User: The target is a restriction endonuclease from Clostridium gasigenes.

Target sequence: MSGYEFEDFISKLFKKMGYSTSVTKRSGDQGIDVIVEKGDSKIGVQAKCYSGSVGNKAIQETVAGLRFYNCNKGLVVTNNYFTKSAVELAQINDIVLWDRTMLKQKINELF

Starting nanobody, numbered sequentially like the target: QVQLVESGGGLVQAGGSLRLSCAASGFTIRLYSMAWYRQAPGKEREWVAAIESILDEPRYADSVKGRFTISRDNAKNTVYLQMNSLKPEDTAVYYCNVESSGGGGGGYDYWGQGTQVTVSA

Backbone model:
């Protein structure tokens, strides 16, 4: 699954949950791939689809992207796992993480 | 440093109600999906309910839907399970768990010690 296909999939997942979504422009992207909105929540989502664990860089990019897009919540989603240091950094920066296990649970619940 | 402490279990007659609490320390429940599991004697541990971190949406196993309500109080860092219309088959040890995956080898690494719920006929 390509990075674009994964972003579209995540967008569709949130749409199925009843949220408004938009996919950000890929070129010139500010670390957020999908913006998810419902009520007063504006969630900046970074979607990582690759063979390795997701590290600190993804968290740092997400934090910057939340400020750029004026999001009040942040989420990093991957089809893989996060490094221990990424988990620690996400907690300090109030970023929610969905790894492969959580993503599979969400898919099973919605389909 | 992470600690989950369940309380509120006990002996109750069928048709009765109990409210379980899970007090968390060492992390903020706001950032994680929180879940309740249960294990009856001689059976595998089964998922009961969860409340999502980012969306705050509750989810329930079919066996408890309509009878149990999961909620959380972020200010008290506590998750609740309101159990109504209890049946003898609800008898189990109930466990609180951090369901949100954050890495480190599996997102369900933190469990409480459990609280016993016994429902008499």
């Amino acid at each position: 699954m390509s990075g674009y296909e994964f972003e579209d999939f995540i967008s569709k997942l949130f749409k199925k949950m009843g949220y408004s979504t938009s996919v950000t422009k890929r070129s010139g992207d500010q670390g957020i791939d999908v913006i998810v909105e419902k009520g007063d929540s504006k969630i900046g989502v970074q979607a990582k689809c690759y063979s390795g664990s997701v590290g600190n860089k993804a968290i740092q990019e997400t934090v910057a992207g939340l400020r750029f897009y004026n999001c009040n919540k942040g989420l990093v989603v991957t089809n893989n796992y996060f490094t221990k240091s990424a988990v620690e950094l996400a907690q300090i920066n109030d970023i929610v993480l969905w790894d492969r296990t959580m993503l599979k649970q969400k898919i099973n619940e919605l389909f | 440093q992470v600690q989950l402490v369940e309380s509120g279990g006990g002996l109750v007659q069928a048709g009765g109600s109990l409210r379980l609490s899970c007090a968390a320390s060492g992390f903020t429940i706001r950032l994680y999906s929180m879940a309740w599991y249960r294990q009856a004697p001689g059976k595998e541990r089964e998922w009961v309910a969860a409340i999502e971190s980012i969306l705050d949406e509750p989810r329930y196993a079919d066996s408890v839907k309509g009878r149990f309500t999961i909620s959380r109080d972020n200010a008290k860092n506590t998750v609740y399970l309101q159990m109504n219309s209890l049946k003898p088959e609800d008898t189990a040890v109930y466990y609180c768990n951090v369901e949100s995956s954050g890495g480190g080898g599996g997102g369900y690494d933190y469990w409480g010690q459990g609280t016993q719920v016994t429902v008499s006929a």

Model: Every structure and change in binding described here is predicted by computation, not measured.

User: Does the binder substitution S33->D in CDR1 weaken binding?

Model: No, it is predicted to strengthen it. S33 only grazes the target's M102, whereas D33 forms a salt bridge with target K106, the likely source of the gain. Binder G104 also picks up a backbone hydrogen bond with target F82. This variant becomes the template, the best design so far, on which the next trial builds.

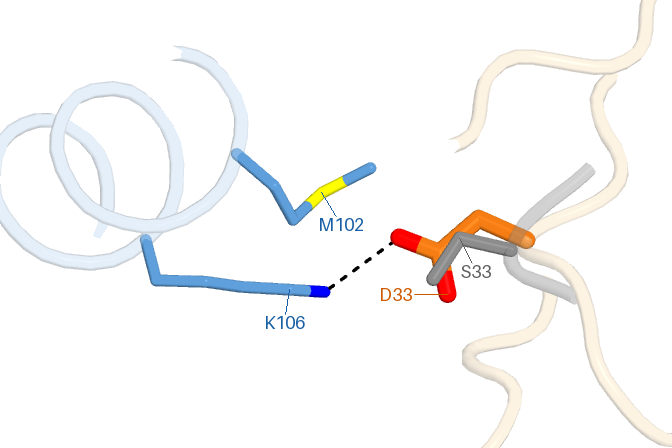
S33->D is shown with the old side chain gray, the new one orange and target M102 and K106 blue. Each close-up shows one of several predicted models, with close polar atoms joined by dashes; some don't hold up in repeat predictions, and the text doesn't count them.

User: Is the Y32->W variant a stronger binder than the template, or a weaker one?

Model: A weaker one, as modelled. Y32 in CDR1 lightly touches target Q91, and with tryptophan the binder cannot be placed reliably, so no new contacts explain the loss. Y32 stays.

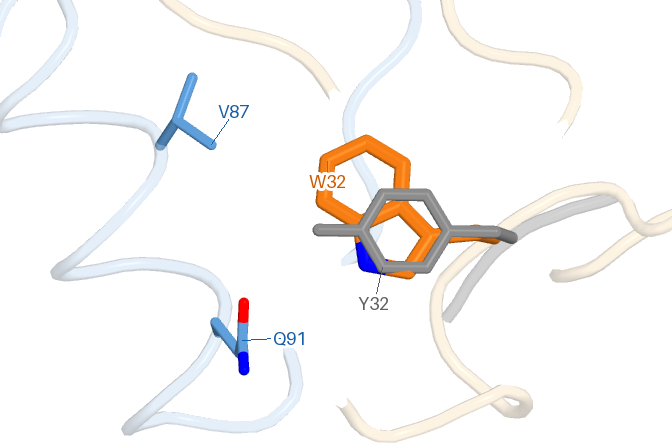
Y32->W is shown with target V87 and Q91.

User: Does the R59->N variant bind more tightly or more loosely?

Model: Neither; it is expected to bind about as well. R59 in CDR2 forms a salt bridge with target E109, while N59 makes no lasting contact, so that bridge seems dispensable. The template is unchanged.

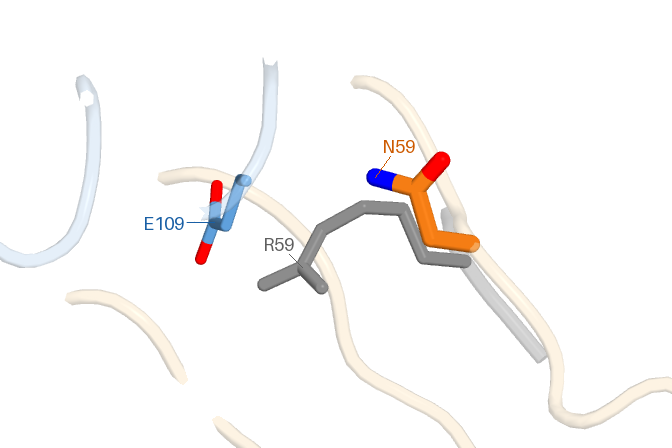
R59->N is shown with target E109.

User: Does G103->Q in CDR3 compromise binding?

Model: No, its predicted binding matches the template's. Glycine skims target F82, T83, K84 and V87, and glutamine skims Y81, F82, V87 and D99. Neither grips, and G103 stays.

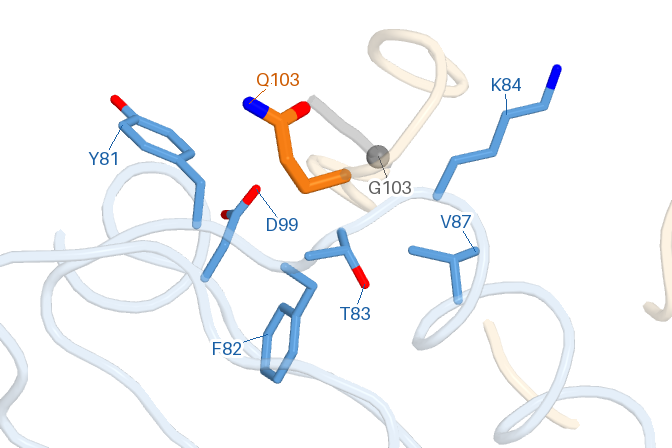
G103->Q is shown with target Y81, F82, T83, K84, V87 and D99.

User: Does G103->K weaken binding?

Model: No, computed binding looks unaffected. Lysine gives up glycine's light contacts and finds no stable partner, and binder G104 loses its backbone hydrogen bond with target F82. The substitution is not kept.

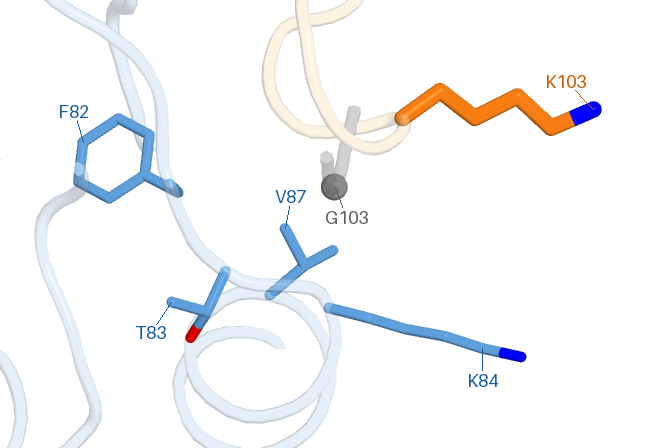
G103->K is shown with target F82, T83, K84 and V87.

User: Do R30->S in CDR1 and E52->F in CDR2 together make a stronger binder or a weaker one?

Model: Neither; predicted binding is equivalent. S30 loses arginine's packing and salt bridge with target D94. F52 trades a salt bridge with target K106 for a glancing contact, but also removes a negative charge near target E109. Losses and relief from repulsion may cancel, though this trial cannot separate them. Neither substitution is kept.

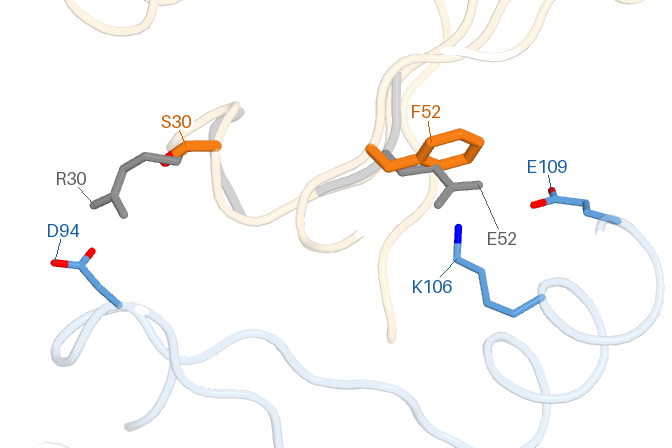
E52->F and R30->S are shown with target D94, K106 and E109.

User: With E52->Y and G104->D, is binding tighter or looser?

Model: Tighter than the template's, by prediction. Y52 replaces the salt bridge to target K106 with packing against it, and hydrogen-bonds to target E109, which glutamate probably repels. In CDR3, D104 keeps the backbone bond with target F82, while packing against target K84 and hydrogen-bonding to its backbone. Either substitution could account for the gain, and both enter the template.

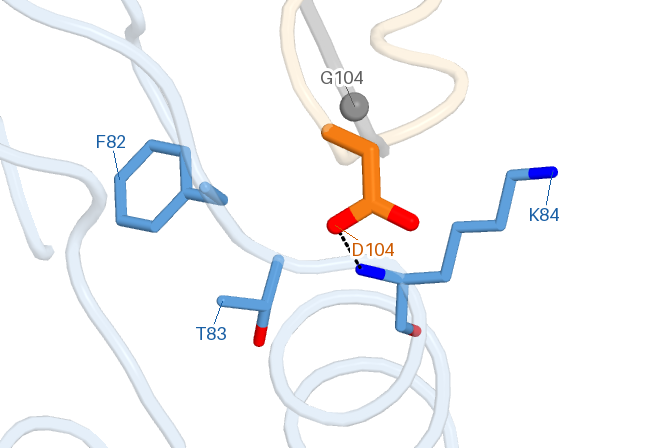
G104->D is shown with target F82, T83 and K84.

User: Does G106->E in CDR3 compromise binding?

Model: No, it matches the template in the model. Binder G106 has no persistent contact, and glutamate merely brushes target K84 without forming a salt bridge. A nearby opposite charge is apparently not enough, and G106 stays.

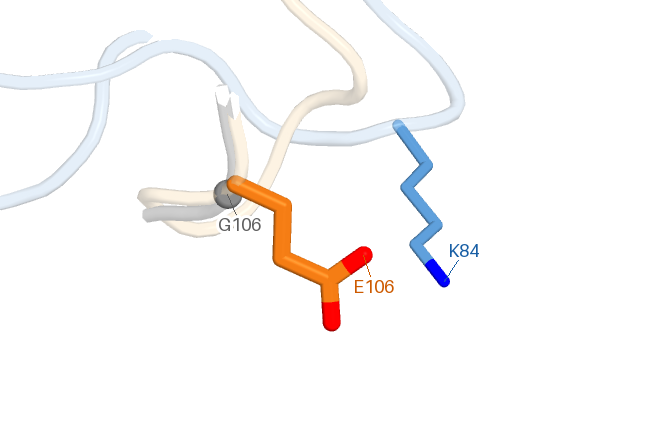
G106->E is shown with target K84.

User: Does R30->N weaken binding?

Model: No, predicted binding looks unaffected. Asparagine loses the salt bridge to target D94 and puts nothing in its place, suggesting that this pair contributes little. The template keeps R30.

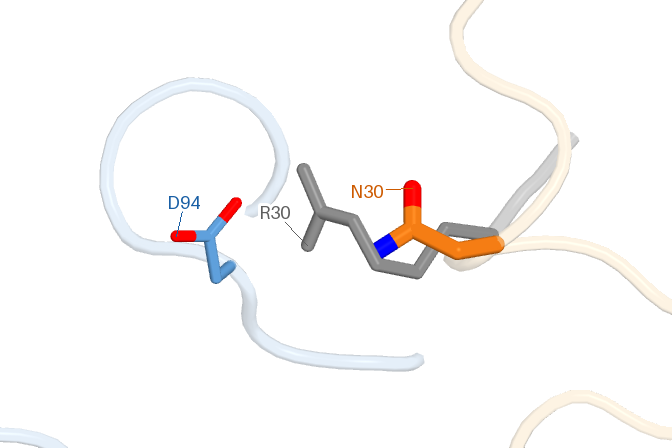
R30->N is shown with target D94.

User: Which describes L55->W in CDR2: a stronger binder or a weaker one?

Model: A stronger binder, as computed. Leucine rests against target F14, M17 and Y19; tryptophan keeps these and reaches W98 and K106 too. Binder I54 gains packing with target W98 and a backbone hydrogen bond to Y19, although binder Y52 stops packing against K106. The broad ring probably covers this largely hydrophobic patch more fully. W55 joins the template.

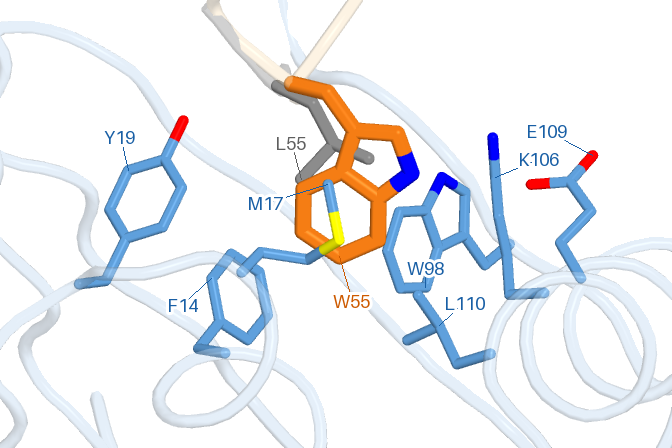
L55->W is shown with target residues including F14, M17, Y19, W98 and K106.

User: Does the G103->V variant bind more tightly or more loosely?

Model: Neither; modelled binding is about the same. Of glycine's light contacts, valine retains only target V87. Binder D104 loses its backbone bond with target F82 and its packing against K84, at no evident net cost. G103 stays.

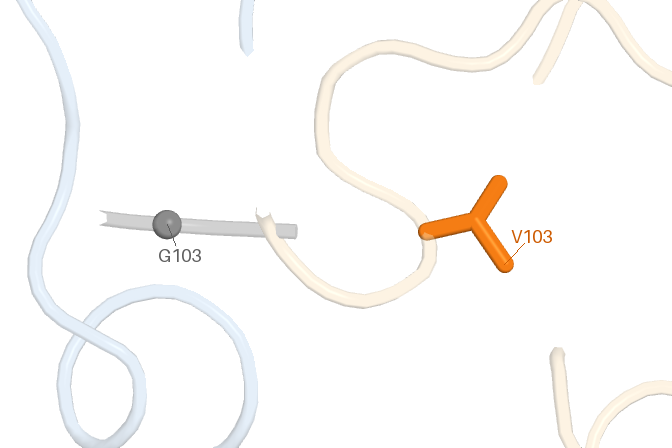
G103->V is shown with the old binder laid onto the new pose and no target residue close enough to draw.

User: Does Y52->D compromise binding?

Model: Yes, and the predicted loss is large. Y52 by now only brushes target K106 and E109. Aspartate gains a salt bridge with K106, but CDR2's contacts shift: S53 loses its packing against target V96, and I54 loses target F14 and its backbone bond to Y19. That rearrangement may outweigh the bridge and the other contacts gained. Y52 stays.

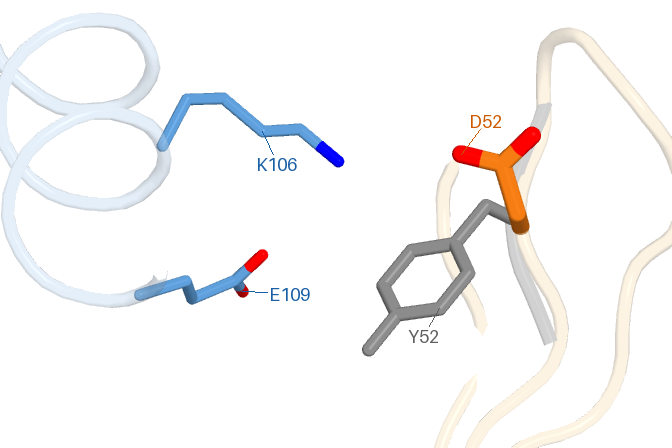
Y52->D is shown with target K106 and E109.

User: Do L31->R and D104->S together weaken binding?

Model: Yes, severely, according to the prediction. In the template, L31 in CDR1 lies against target Q91 and D94, and D104 engages target F82 and K84. The variant has no trustworthy binding arrangement, so contacts cannot show which substitution does the harm. Both are dropped.

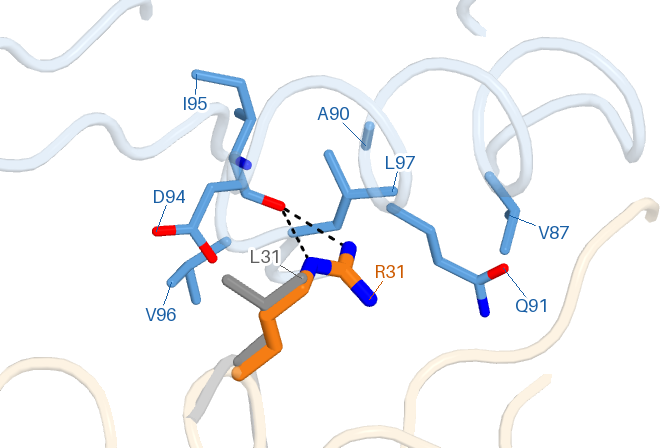
L31->R is shown with target residues including A90, Q91 and D94.

User: Is the D56->V variant a stronger binder or a weaker one?

Model: Neither; it is expected to bind equivalently. Valine at this CDR2 position loses the salt bridge with target K38, but still packs against that lysine and keeps the backbone hydrogen bond to target Y19. The charge seems optional. D56 stays.

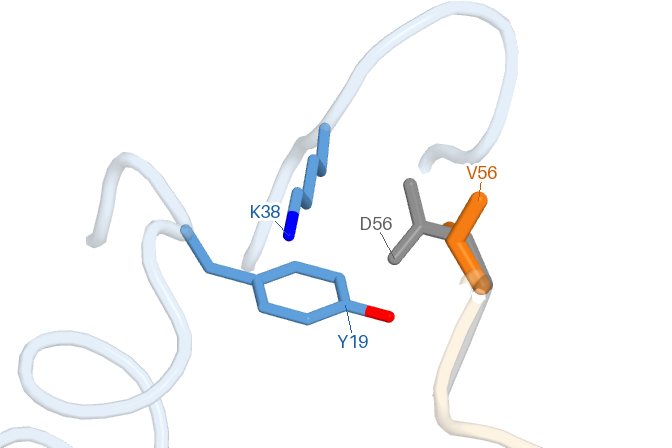
D56->V is shown with target Y19 and K38.

User: With D33->S and Y52->F, is binding tighter or looser?

Model: Far looser, in the model. Serine removes the charge that pairs with target K106, and phenylalanine removes the hydroxyl from a ring grazing target K106 and E109. No dependable pose emerges to show new contacts. The first trial makes losing D33 a plausible cause, but this pair does not isolate it. Neither is kept.

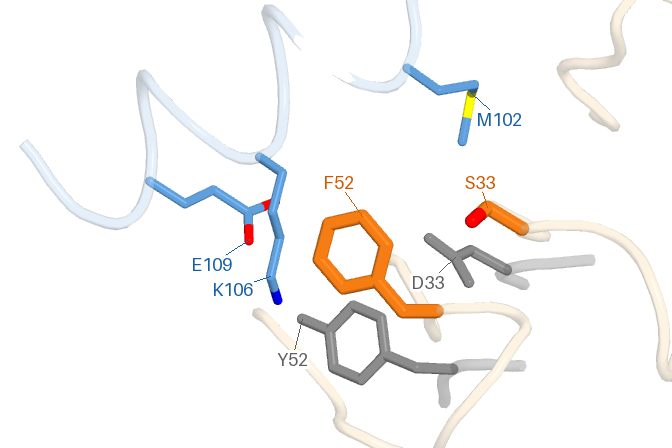
Y52->F and D33->S are shown with target M102, K106 and E109.

User: Does S101->V in CDR3 compromise binding?

Model: No, it is a predicted improvement. Serine touches target D99 and hydrogen-bonds to it. Valine gives up that bond but nestles against target F82, L97, D99 and M102, a mostly nonpolar group that probably suits methyl groups better than a hydroxyl. Binder D104 loses its packing against target K84. V101 enters the template.

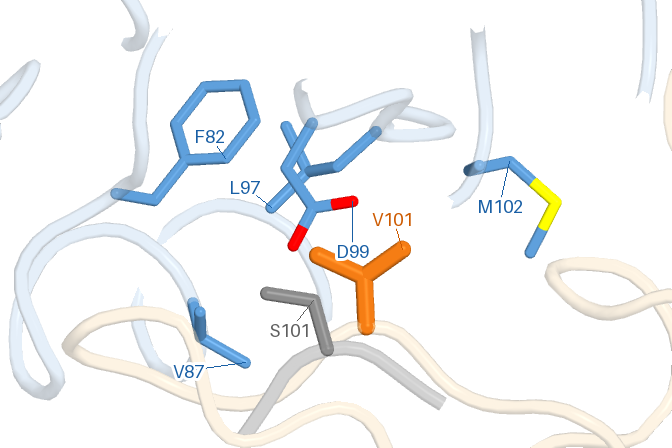
S101->V is shown with target F82, V87, L97, D99 and M102.

User: Does W55->L weaken binding?

Model: Yes, it is predicted to. Leucine holds target F14, M17 and Y19 and adds L110, but loses W98 and K106, and binder I54 also loses its packing with W98. This supports the value of the larger ring, and W55 stays.

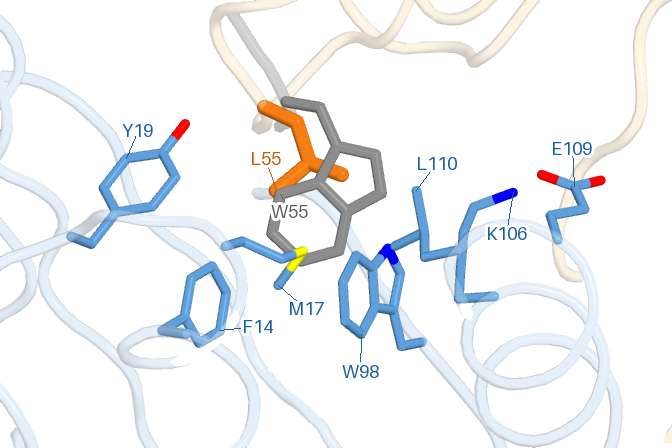
W55->L is shown with target residues including F14, M17, Y19, W98, K106 and L110.

User: Does G103->W give a stronger binder or a weaker one?

Model: Neither; computed binding is equivalent. Tryptophan packs against target K84, which glycine only skims. However, binder Y32 loses a hydrogen bond to target Q91, and V101 loses target F82 and L97, perhaps offsetting the gain. G103 stays.

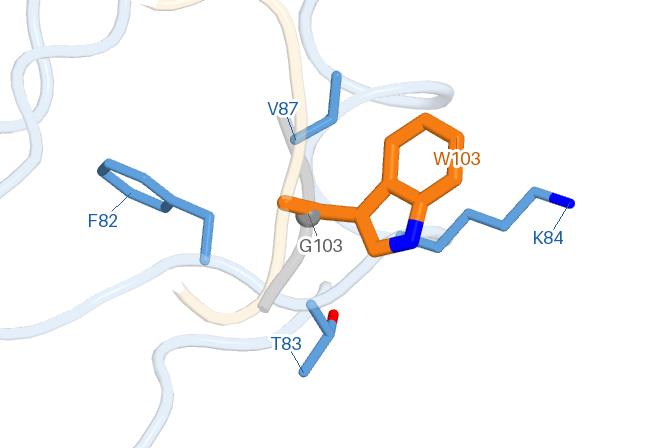
G103->W is shown with target F82, T83, K84 and V87.

User: Do S53->R in CDR2 and V101->I together compromise binding?

Model: Yes, predicted binding falls. R53 keeps serine's packing against target V96 but exchanges a backbone hydrogen bond to target K73 for a salt bridge with D94. I101 keeps target L97, D99 and M102 and swaps F82 for W98. Despite new contacts from binder W47 and Y52, R30 loses its bridge to target D94, and L31 loses target Q91 and D94. Arginine may be displacing CDR1, though neither substitution is tested alone. Both are dropped.

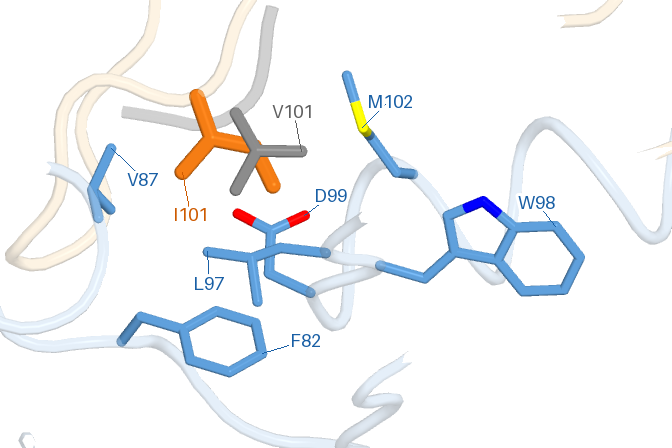
V101->I is shown with target F82, V87, L97, W98, D99 and M102.

User: Which design is best overall, and what does this target want from a binder?

Model: The best carries S33->D, E52->Y, L55->W, S101->V and G104->D. It is predicted to bind far better than the starting nanobody, with a confidently modelled interface.

Final sequence: QVQLVESGGGLVQAGGSLRLSCAASGFTIRLYDMAWYRQAPGKEREWVAAIYSIWDEPRYADSVKGRFTISRDNAKNTVYLQMNSLKPEDTAVYYCNVESVGGDGGGYDYWGQGTQVTVSA

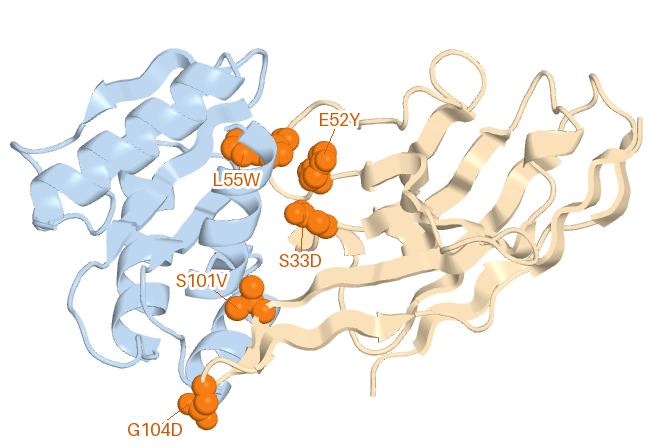
The final complex is shown with the target pale blue, the binder pale orange and side chains that differ from the start as orange spheres.

The predictions favor covering two largely hydrophobic patches. In CDR2, a large aromatic at 55 spans target F14, M17, Y19 and W98, beside binder I54 on target F14, I43, L75, V96 and W98. In CDR3, a compact nonpolar side chain at 101 fits target F82, L97 and M102.

Around these patches, they favor aspartate at binder position 33 to pair with target K106, and tyrosine at 52 with aspartate at 104, whose benefit appears as a pair. Binder L31, Y32 and S53 hold target Q91, D94, K73 and V96 and seem worth preserving.

The salt bridges from binder positions 30, 56 and 59 each look dispensable, and the side chains tried at 103 and 106 bring no net gain. The predictions argue against tryptophan at 32, aspartate at 52 and a return to leucine at 55, and against the pairs L31->R with D104->S, D33->S with Y52->F, and S53->R with V101->I.